Side-chain swaps in a minibinder against an SMP-30/gluconolactonase/LRE-like protein

The starting design is a helical minibinder of 80 residues, modelled against an SMP-30/gluconolactonase/LRE-like region domain-containing protein from Gammaproteobacteria. It sits on a patch made largely of loops, leaning mainly on its first and fourth helices.

Target sequence: MAHLDVVVKLEMDLGESPLWDYRQQCLYWIDIHVGRIYAWKPSVDKQPVSIQLNEPVGCLALSEQHHVIAAMKSGICQLDAELQPAFVLAKNPEWDGEKGNRFNDGCVDPLKRLWVGTLDSEEKHSTAALYCLSGTELEKKKSGITISNGLAFSPAGDWLYHTDSPKRQVVRHRFNPQTGEIGEAELWINLDTYNLPGVVDGAAVDSLGRYWCALYGGGQVVCFSPEGEYLHSYLLPCPHPTMVTFGGDDLKTMFVTTARQHLTSEEYSLYPDAGSLFACQVDVPGLAQPIFKGSIS

Starting binder sequence: MTVKEYYKEAKKILKEALDKKREGITEEEKEEIRKKANYLKKKFEEKFPAKDKNKLSSEDYKRYNMINHIYLYIMALLAE

Modelled complex:
């Protein structure tokens, strides 16, 4: 089983949304409930800088003119150069200002639109949905979701992958790269077929079309072929990896975020690196992150 | 033994492995810990087979996953 190393020692509650900006050679990631964004240039920085927000943040996306988009509890915002909210692109339709669901996993599609889902605030009911943001227009694409995760596009852009984490399955939709329409869901991966533990969390696709995902509660990152066949795993020294992304100047560094969430104080001593950022080298490069079209200058 | 009791035993073995690694573990100690972990995993799988994991309570399902991860983690520690 392959090995991942700590590259940034942290104690994140729910580290998530690692995002490589190839234009700046910068890795962004978040700590969701804490409402914190990290930025790190591994070639020049010994440690990341962090920016504290005043609300939870579910995911990040890259935008035009080096802007960063943040899907925060109140809405999807373009951030300023100091990584603070500057412009609201769309409100969160599942949050009324007092209660409701937050945004979760997101990714940019081949038409430069932001797909982002929500999760049920109690993580029990099918109240969440998957949305697509085009400019400032937020459209619901799927409903009846408990925890939206696992979003990624195939290299040719002809498949959208998606999971509802408690189901322990990944579905795929044909994606029309000219119109942006998705087809019906078809079962692609079932963790039970391979006796794999945990649930599917955040994912990324590499240049050979392999699907890499974190198994939350399963303590590993797994790689599946383009046909959905299990290939191999990377074991973490902690049970809650959350998401993978590819970065580095050649896109051959796999970064993995992790969480201390749901660990007891006794378990912290067994998993001293839980909540850190991990990485390893891989032989096949990932894909450059797509850029959302809709920045406000 | 219950799932909760198996989880407690798995954590004991992991702690032993971590402590011994910090102190400079011997090949004899590695083999002793492997035997403990393999025996626990075998007994756990006999009583709580994977085919029945979805019949567990929400809390025991989480422990089930943690037990399996602990086993893999112990084996990885001892392989170093």
């Amino acid at each position: 089983m392959a090995h991942l190393d700590v590259v940034v020692k942290l104690e994140m509650d729910l580290g998530e949304s690692p995002l490589w900006d190839y234009r700046q050679q910068c890795l962004y990631w978040i700590d969701i409930h804490v409402g914190r964004i990290y930025a790190w240039k591994p070639s020049v920085d010994k440690q990341p800088v962090s920016i504290q927000l005043n609300e939870p943040v579910g995911c990040l996306a890259l935008s035009e003119q080096h802007h960063v988009i943040a899907a925060m509890k109140s809405g999807i915002c373009q951030l300023d150069a100091e990584l603070q909210p500057a412009f609201v692109l769309a409100k969160n339709p599942e949050w009324d200002g007092e209660k409701g669901n937050r945004f979760n996993d997101g990714c940019v599609d081949p038409l430069k639109r932001l797909w982002v889902g929500t999760l049920d605030s109690e993580e029990k009911h099918s109240t969440a949905a998957l949305y697509c943001l085009s400019g400032t227009e937020l459209e619901k694409k799927k409903s009846g979701i408990t925890i939206s995760n696992g979003l990624a596009f195939s290299p040719a852009g002809d498949w959208l992958y998606h999971t509802d984490s408690p189901k322990r399955q990944v579905v795929r939709h044909r994606f029309n790269p000219q119109t942006g329409e998705i087809g019906e869901a078809e079962l692609w991966i079932n963790l039970d077929t391979y006796n794999l533990p945990g649930v599917v969390d955040g994912a990324a696709v590499d240049s050979l079309g392999r699907y890499w995902c974190a198994l939350y509660g399963g303590g590993q990152v797994v790689c599946f072929s383009p046909e959905g066949e299990y290939l191999h795993s990377y074991l973490l020294p902690c049970p809650h990896p959350t998401m993978v992304t590819f970065g580095g100047d050649d896109l051959k560094t796999m970064f993995v975020t992790t969480a201390r969430q749901h660990l007891t104080s006794e378990e912290y001593s067994l998993y001293p690196d839980a909540g850190s950022l991990f990485a390893c080298q891989v032989d096949v490069p990932g894909l450059a992150q797509p850029i959302f079209k809709g920045s406000i200058s | 033994m219950t799932v909760k009791e198996y989880y407690k035993e798995a954590k004991k073995i992991l702690k032993e492995a971590l402590d011994k690694k910090r102190e400079g573990i011997t090949e004899e100690e590695k083999e002793e810990i492997r035997k403990k972990a393999n025996y626990l995993k075998k007994k756990f799988e006999e009583k709580f087979p994977a085919k029945d994991k979805n019949k567990l309570s929400s809390e025991d399902y989480k422990r089930y996953n943690m037990i399996n991860h602990i086993y893999l983690y112990i084996m990885a520690l001892l392989a170093e």

From helix 1, the binder's Tyr7 and Lys11 reach the target's Glu267 and Glu266, while its Leu14 and Leu18 rest against target Leu270. Helix 4 runs from target Arg168 past Gly198 and Gly219 to the stretch from Leu235 to Pro239. Residues with three-digit numbers always belong to the target, and every swap is in the binder.

All structures and outcomes here come from computation, and none was measured in an experiment. Each variant is built on and compared with the reference, the best design so far.

What does Y73F do to the starting design? Tyr73, on helix 4, lies against the target's Pro237 and Tyr271, and the swap removes only its hydroxyl.

Prediction: The variant is much less likely to bind, by the model, which finds no reliable placement for it. The contacts do not explain this, since Tyr73 shows no hydrogen bond to the target. The starting design remains the reference.

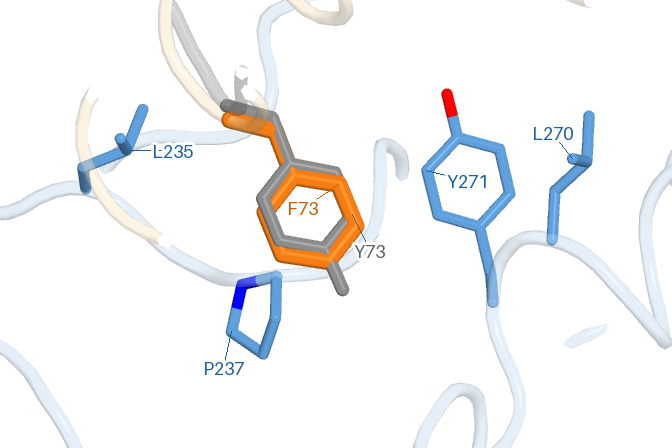
Y73F, with the old side chain in gray, the new one in orange and target Leu235, Pro237, Leu270 and Tyr271 in blue. Here and below, any dashes link polar atoms that lie close in one sampled model; a bond that most other predictions lack is treated as absent in the text.

How does H69Y fare? His69, also on helix 4, touches target Gly219 and Cys238 and hydrogen-bonds to the backbone of Leu236.

Prediction: It is predicted to bind much better and becomes the reference. Tyr69 keeps those contacts, spreads onto Gly218, Leu235, Pro239 and Tyr271, and adds a hydrogen bond to the Cys238 backbone. On helix 1, Lys11 gains a salt bridge to Glu267 and Lys15 meets Leu270. Glycines leave the target's backbone exposed, and a larger ring with a polar group probably covers that surface more fully.

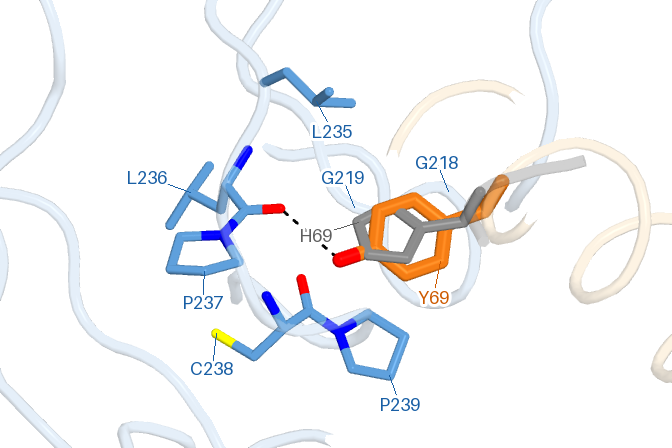
H69Y beside target Gly218, Gly219 and Leu235 through Pro239.

What happens when L14E, I70T and A76Q come together? Leu14 nestles against target Leu270 and Tyr271, while on helix 4 Ile70 only grazes Tyr271 and Ala76 grazes Leu235.

Prediction: The trio is predicted to be strongly deleterious, and no dependable complex emerges. A charge on the hydrophobic patch under Leu14 is a plausible cause, but the three swaps cannot be separated.

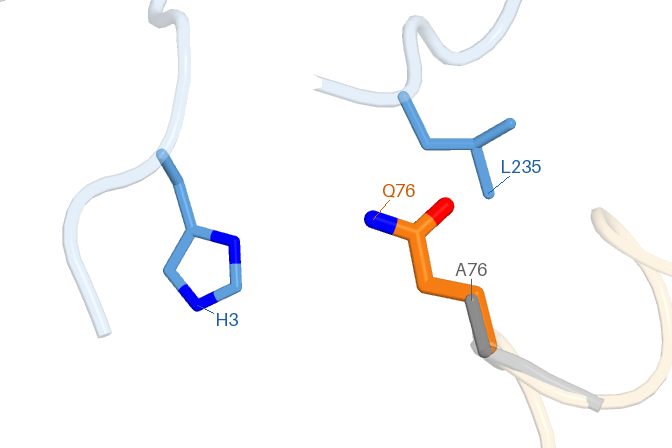
A76Q near target His3 and Leu235, with the variant overlaid on the reference's pose.

What about L18W? Leu18 lies a turn along helix 1 from Leu14 and contacts target Leu270.

Prediction: This variant underperforms in silico, so Leu18 stays. Trp18 still meets Leu270, hydrogen-bonds to its backbone and reaches Pro272. These additions do not account for the decline, a reminder that more contact need not make a better design.

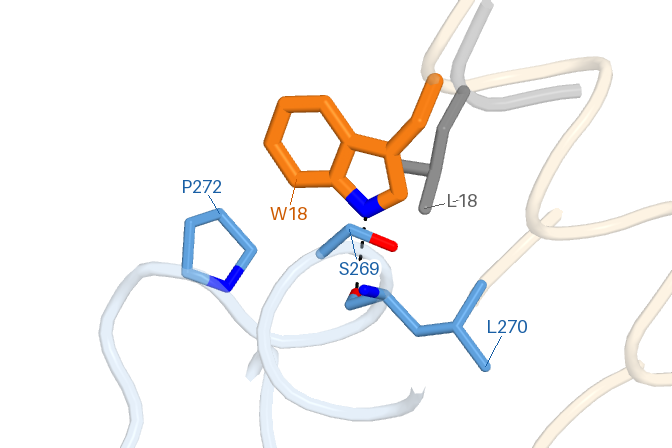
L18W with target Ser269, Leu270 and Pro272.

How does the complex respond to L14Y alone? Here an aromatic ring replaces the leucine resting on target Leu270 and Tyr271.

Prediction: The swap is predicted to destabilize the complex severely, and the binder can no longer be placed with confidence. Tyrosine is longer and more rigid than leucine and has a polar tip, so it may fit poorly in a snug, nonpolar spot. Leu14 is retained.

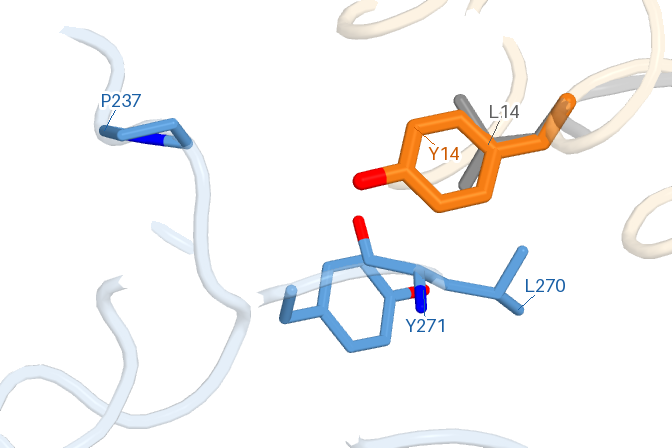
L14Y superimposed on the reference's pose, next to target Pro237, Leu270 and Tyr271.

What is the effect of Y61F? Tyr61, on helix 4, lies along target Arg168 and forms a hydrogen bond with it.

Prediction: The variant outperforms the reference in silico and replaces it, carrying H69Y and Y61F forward. Phe61 gives up the hydrogen bond but stays against Arg168. That bond may not repay the cost of stripping water from the hydroxyl, although the contacts alone do not establish why phenylalanine does better.

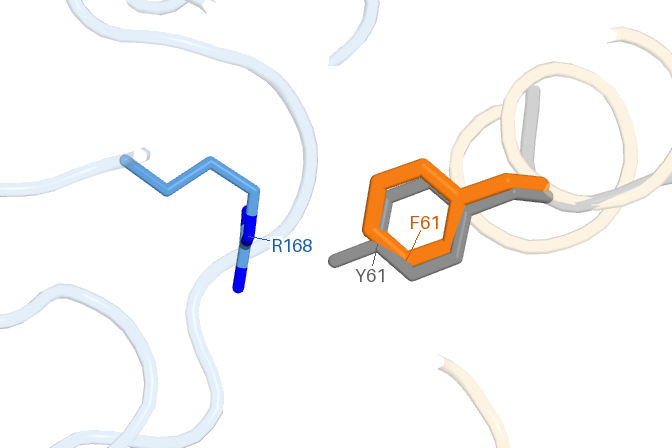
Y61F alongside target Arg168.

What comes of combining L14P, F61E and N65K? Leu14 touches target Leu270 and Tyr271, and Phe61 touches Arg168. Asn65, on helix 4, sits against Pro197 and Gly198 and hydrogen-bonds to the glycine's backbone.

Prediction: The combination is predicted to bind much worse and is dropped. Pro14 keeps only Leu270, and Glu61 has no lasting hold on the target. Lys65 touches Pro197 and forms a salt bridge with Asp192, but loses the backbone bond and brings its positive charge close to Arg168. Elsewhere, Tyr73 gains a hydrogen bond to the Leu270 backbone, while Lys11 lets go of Glu267 and Lys15 of Leu270. Proline may distort helix 1 and charge repulsion may add to the cost, but no single swap can be blamed.

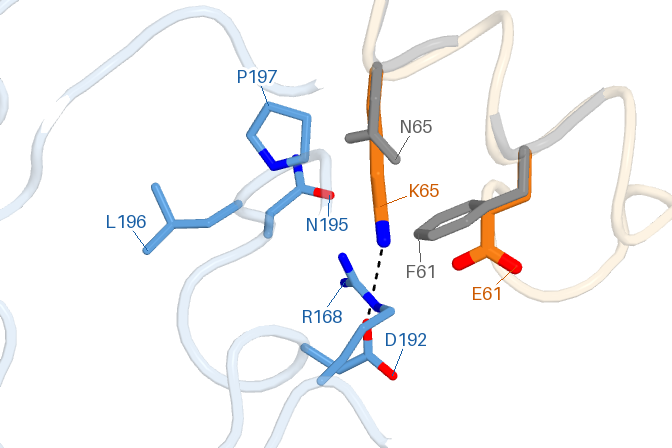
N65K and F61E near target Arg168, Asp192 and Pro197, with the old binder overlaid on the new pose.

Where do Y6F, M66Q and Y73L lead? Tyr6, on helix 1, has no consistent target partner. Met66, on helix 4, touches Gly217 and Pro239, and Tyr73 lies against Pro237 and Tyr271.

Prediction: Together they are predicted to be neutral, and the reference stands. Phe6 stays out of the interface, Gln66 trades nonpolar contact for a hydrogen bond to the Gly217 backbone, and Leu73 keeps only Pro237. Tyrosine is therefore not essential at position 73 in this setting, perhaps because Tyr69 now secures helix 4.

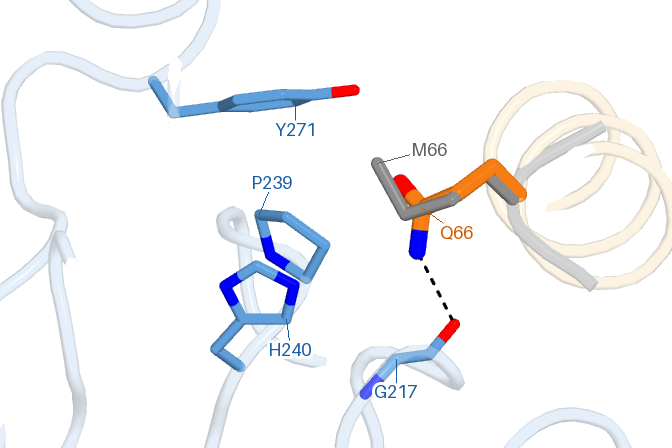
M66Q among target Gly217, Pro239, His240 and Tyr271.

How do Y7T, Y69E and Y73F play out? Tyr7 hydrogen-bonds to target Glu267, Tyr69 spans the loops around Gly219 and Cys238, and Tyr73 meets Pro237 and Tyr271.

Prediction: By the model, this variant is far less likely to bind, and it has no convincing docked arrangement. Exchanging the broad ring of Tyr69 for a carboxylate could well be costly. However, Y73F is damaging by itself in the starting design, so the cause remains open.

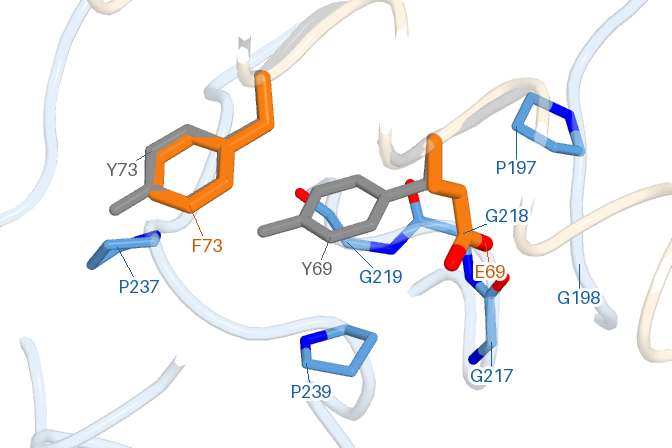
Y69E and Y73F laid over the reference's pose, with target Pro197, Gly198, Gly217 through Gly219, Pro237 and Pro239.

What does Y7H do by itself? It puts a smaller ring in place of the helix 1 tyrosine that hydrogen-bonds to target Glu267.

Prediction: The variant performs on a par with the reference in silico and is not kept. His7 only brushes Glu267, and binder Leu14 slips off Leu270. The tyrosine's hydrogen bond seems to matter little, possibly because Lys11 also engages Glu267.

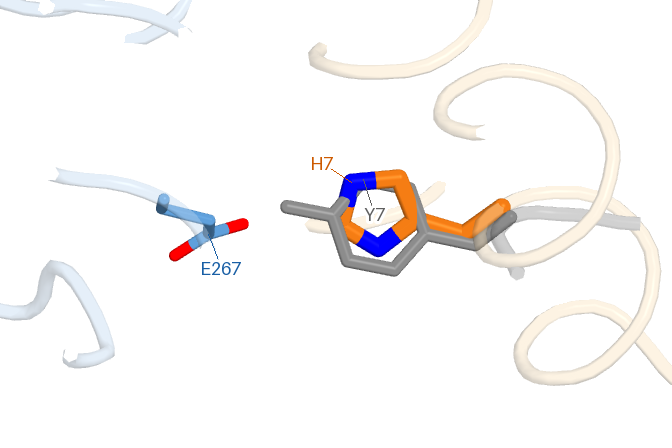
Y7H opposite target Glu267.

What follows from Y7N, F61D and N68I? Tyr7 bonds to target Glu267, Phe61 leans on Arg168, and Asn68, on helix 4, just reaches Pro197.

Prediction: Predicted binding is essentially unchanged, and the reference stays. Neither Asn7 nor Asp61 holds a stable target contact, and Lys53, on helix 3, loses its salt bridge to Asp192. Meanwhile, Ile68 settles onto Pro197 and Tyr73 picks up Leu235. The added nonpolar contact may offset the losses, or each change may simply be small.

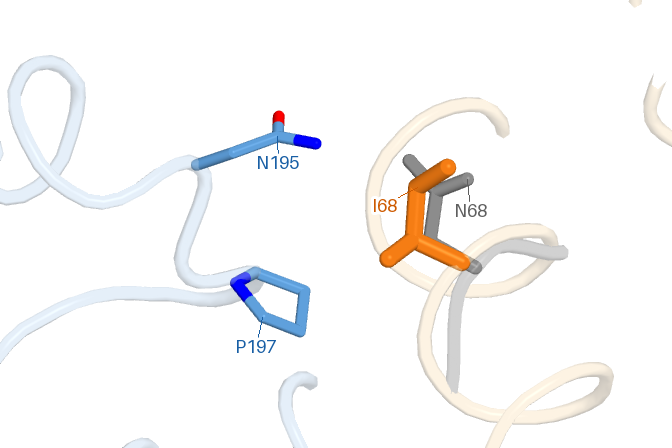
N68I beside target Asn195 and Pro197.

How does L72Q compare? In the reference, Leu72 on helix 4 makes only glancing contact with Gln220 and Leu235, both on target strands.

Prediction: The swap is predicted to be neutral and is left behind. Gln72 hydrogen-bonds to Gln220 and rests against Leu235. A bond between polar side chains often just replaces bonds to water, which may be the case here.

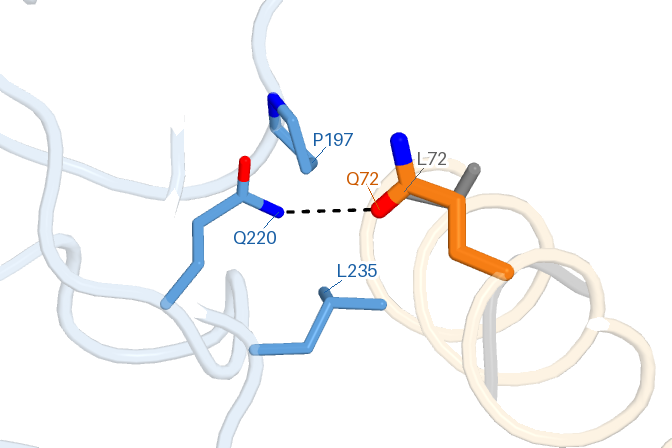
L72Q with target Pro197, Gln220 and Leu235.

What do Y7H, M66L and N68V do as a set? Tyr7 bonds to target Glu267, Met66 contacts Gly217 and Pro239, and Asn68 skims Pro197.

Prediction: The set is predicted to be beneficial, and all three swaps enter the reference. His7 makes faint contact with Glu267, Leu66 keeps the methionine's partners, and Val68 sits against Pro197. Since Y7H alone is neutral, the gain probably involves the other two. Leucine has less flexibility to lose than methionine, and valine offers proline a nonpolar face, but neither swap is tested alone.

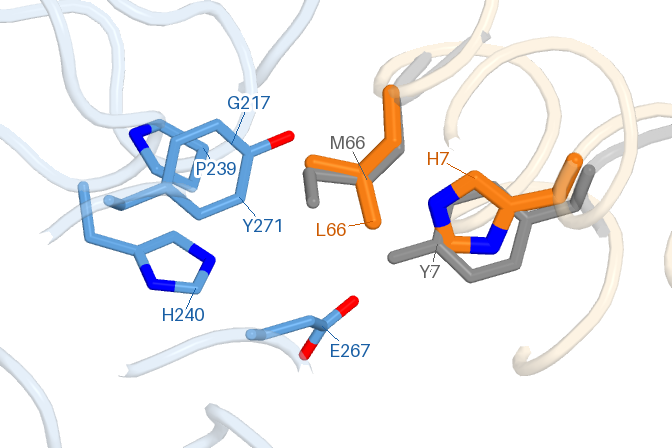
M66L and Y7H with target Gly217, Pro239, His240, Glu267 and Tyr271.

How does L72Q behave in this new reference? Leu72 still lies at the edge of contact with target Gln220 and Leu235.

Prediction: The variant is about as likely to bind, by the model, so Leu72 remains. Gln72 again bonds to Gln220 and touches Leu235. The same result in two backgrounds suggests that this position accepts either side chain.

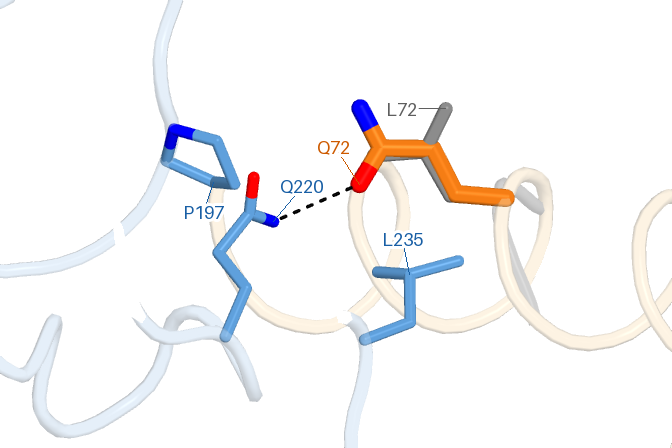
L72Q near target Pro197, Gln220 and Leu235.

What happens with Y69W? Tyr69 covers target Gly218, Gly219, Leu235, Cys238, Pro239 and Tyr271, and bonds to the backbones of Leu236 and Cys238.

Prediction: The swap is predicted neither to stabilize nor to destabilize the complex, and Tyr69 stays. Trp69 covers similar ground, exchanging Leu235 for Pro237, and bonds to the backbones of Gly219 and Leu236. Binder Leu66 loses touch with Pro239. Either large aromatic with a hydrogen-bond donor appears to serve.

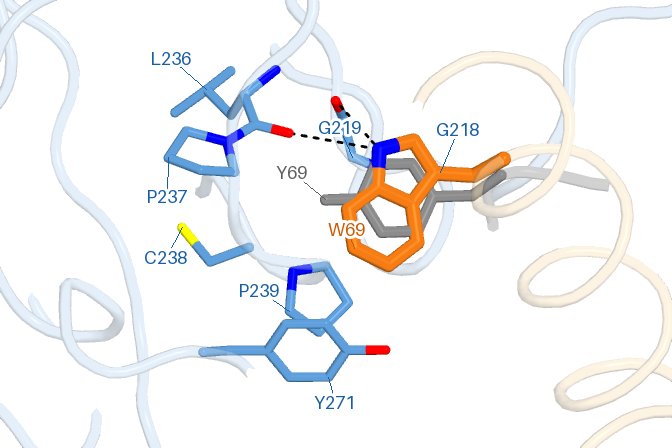
Y69W against target Gly218, Gly219, Leu236 through Pro239 and Tyr271.

What is the result of N38D, Y69W and Y73L together? Asn38, on helix 2, has no regular contact with the target. Tyr69 lies across the loops around Gly219 and Cys238, and Tyr73 now touches Leu235, Pro237 and Tyr271.

Prediction: The variant roughly matches the reference in silico and is not adopted. Asp38 remains unengaged, Trp69 makes the same contacts as in the single swap, and Leu73 holds only Pro237. Leucine again seems adequate at position 73 when a large aromatic occupies position 69.

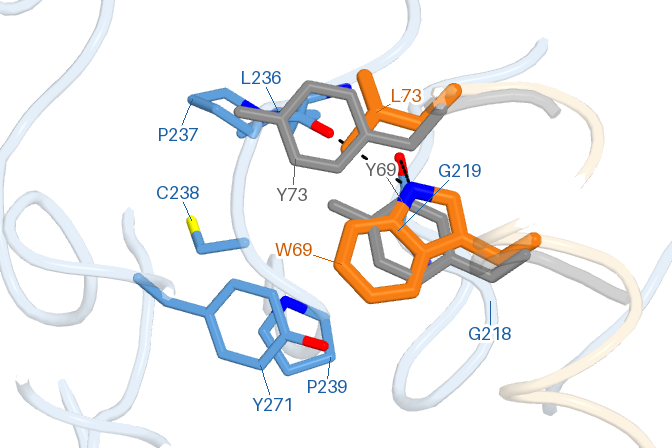
Y69W and Y73L with target Gly218, Gly219, Leu236 through Pro239 and Tyr271.

The best design overall carries Y7H, Y61F, M66L, N68V and H69Y. It is predicted to bind much better than the starting design, and its interface is modelled with confidence.

Final binder sequence: MTVKEYHKEAKKILKEALDKKREGITEEEKEEIRKKANYLKKKFEEKFPAKDKNKLSSEDFKRYNLIVYIYLYIMALLAE

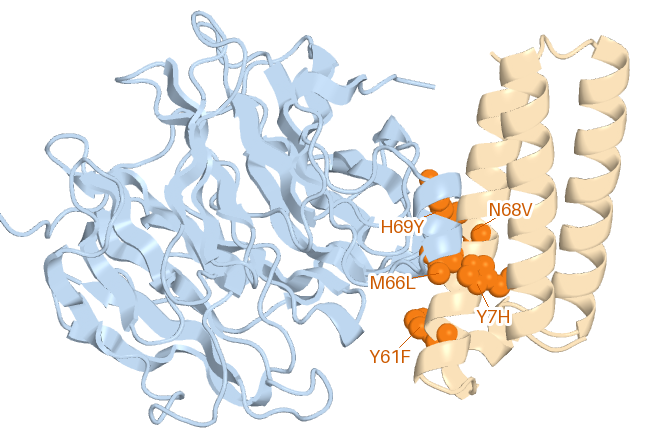
The whole final complex, with the target in pale blue, the binder in pale orange and side chains that differ from the start as orange spheres.

Above all, the predictions favor a large aromatic at binder position 69, tyrosine or tryptophan, that covers the target's Gly218 and Gly219 and hydrogen-bonds to nearby backbone. They also favor leucine at position 14 against target Leu270 and Tyr271, and phenylalanine over tyrosine at 61 beside Arg168. Compact nonpolar side chains at 66 and 68 appear to suit Pro239 and Pro197, though that evidence comes from a combined variant. Around these, the best design keeps Asn65 bonded to the Gly198 backbone, Lys11 paired with Glu266 and Glu267, Lys53 paired with Asp192, and Tyr73 over Pro237.

Positions 7 and 72 look permissive, and their side-chain hydrogen bonds bring little predicted benefit. The predictions argue against tyrosine at 14 and tryptophan at 18, and against phenylalanine at 73 at least in the starting design, even though leucine there is tolerated in later combinations. Glutamate or proline at 14, lysine at 65 and glutamate at 69 also deserve caution, although each appears only alongside other swaps.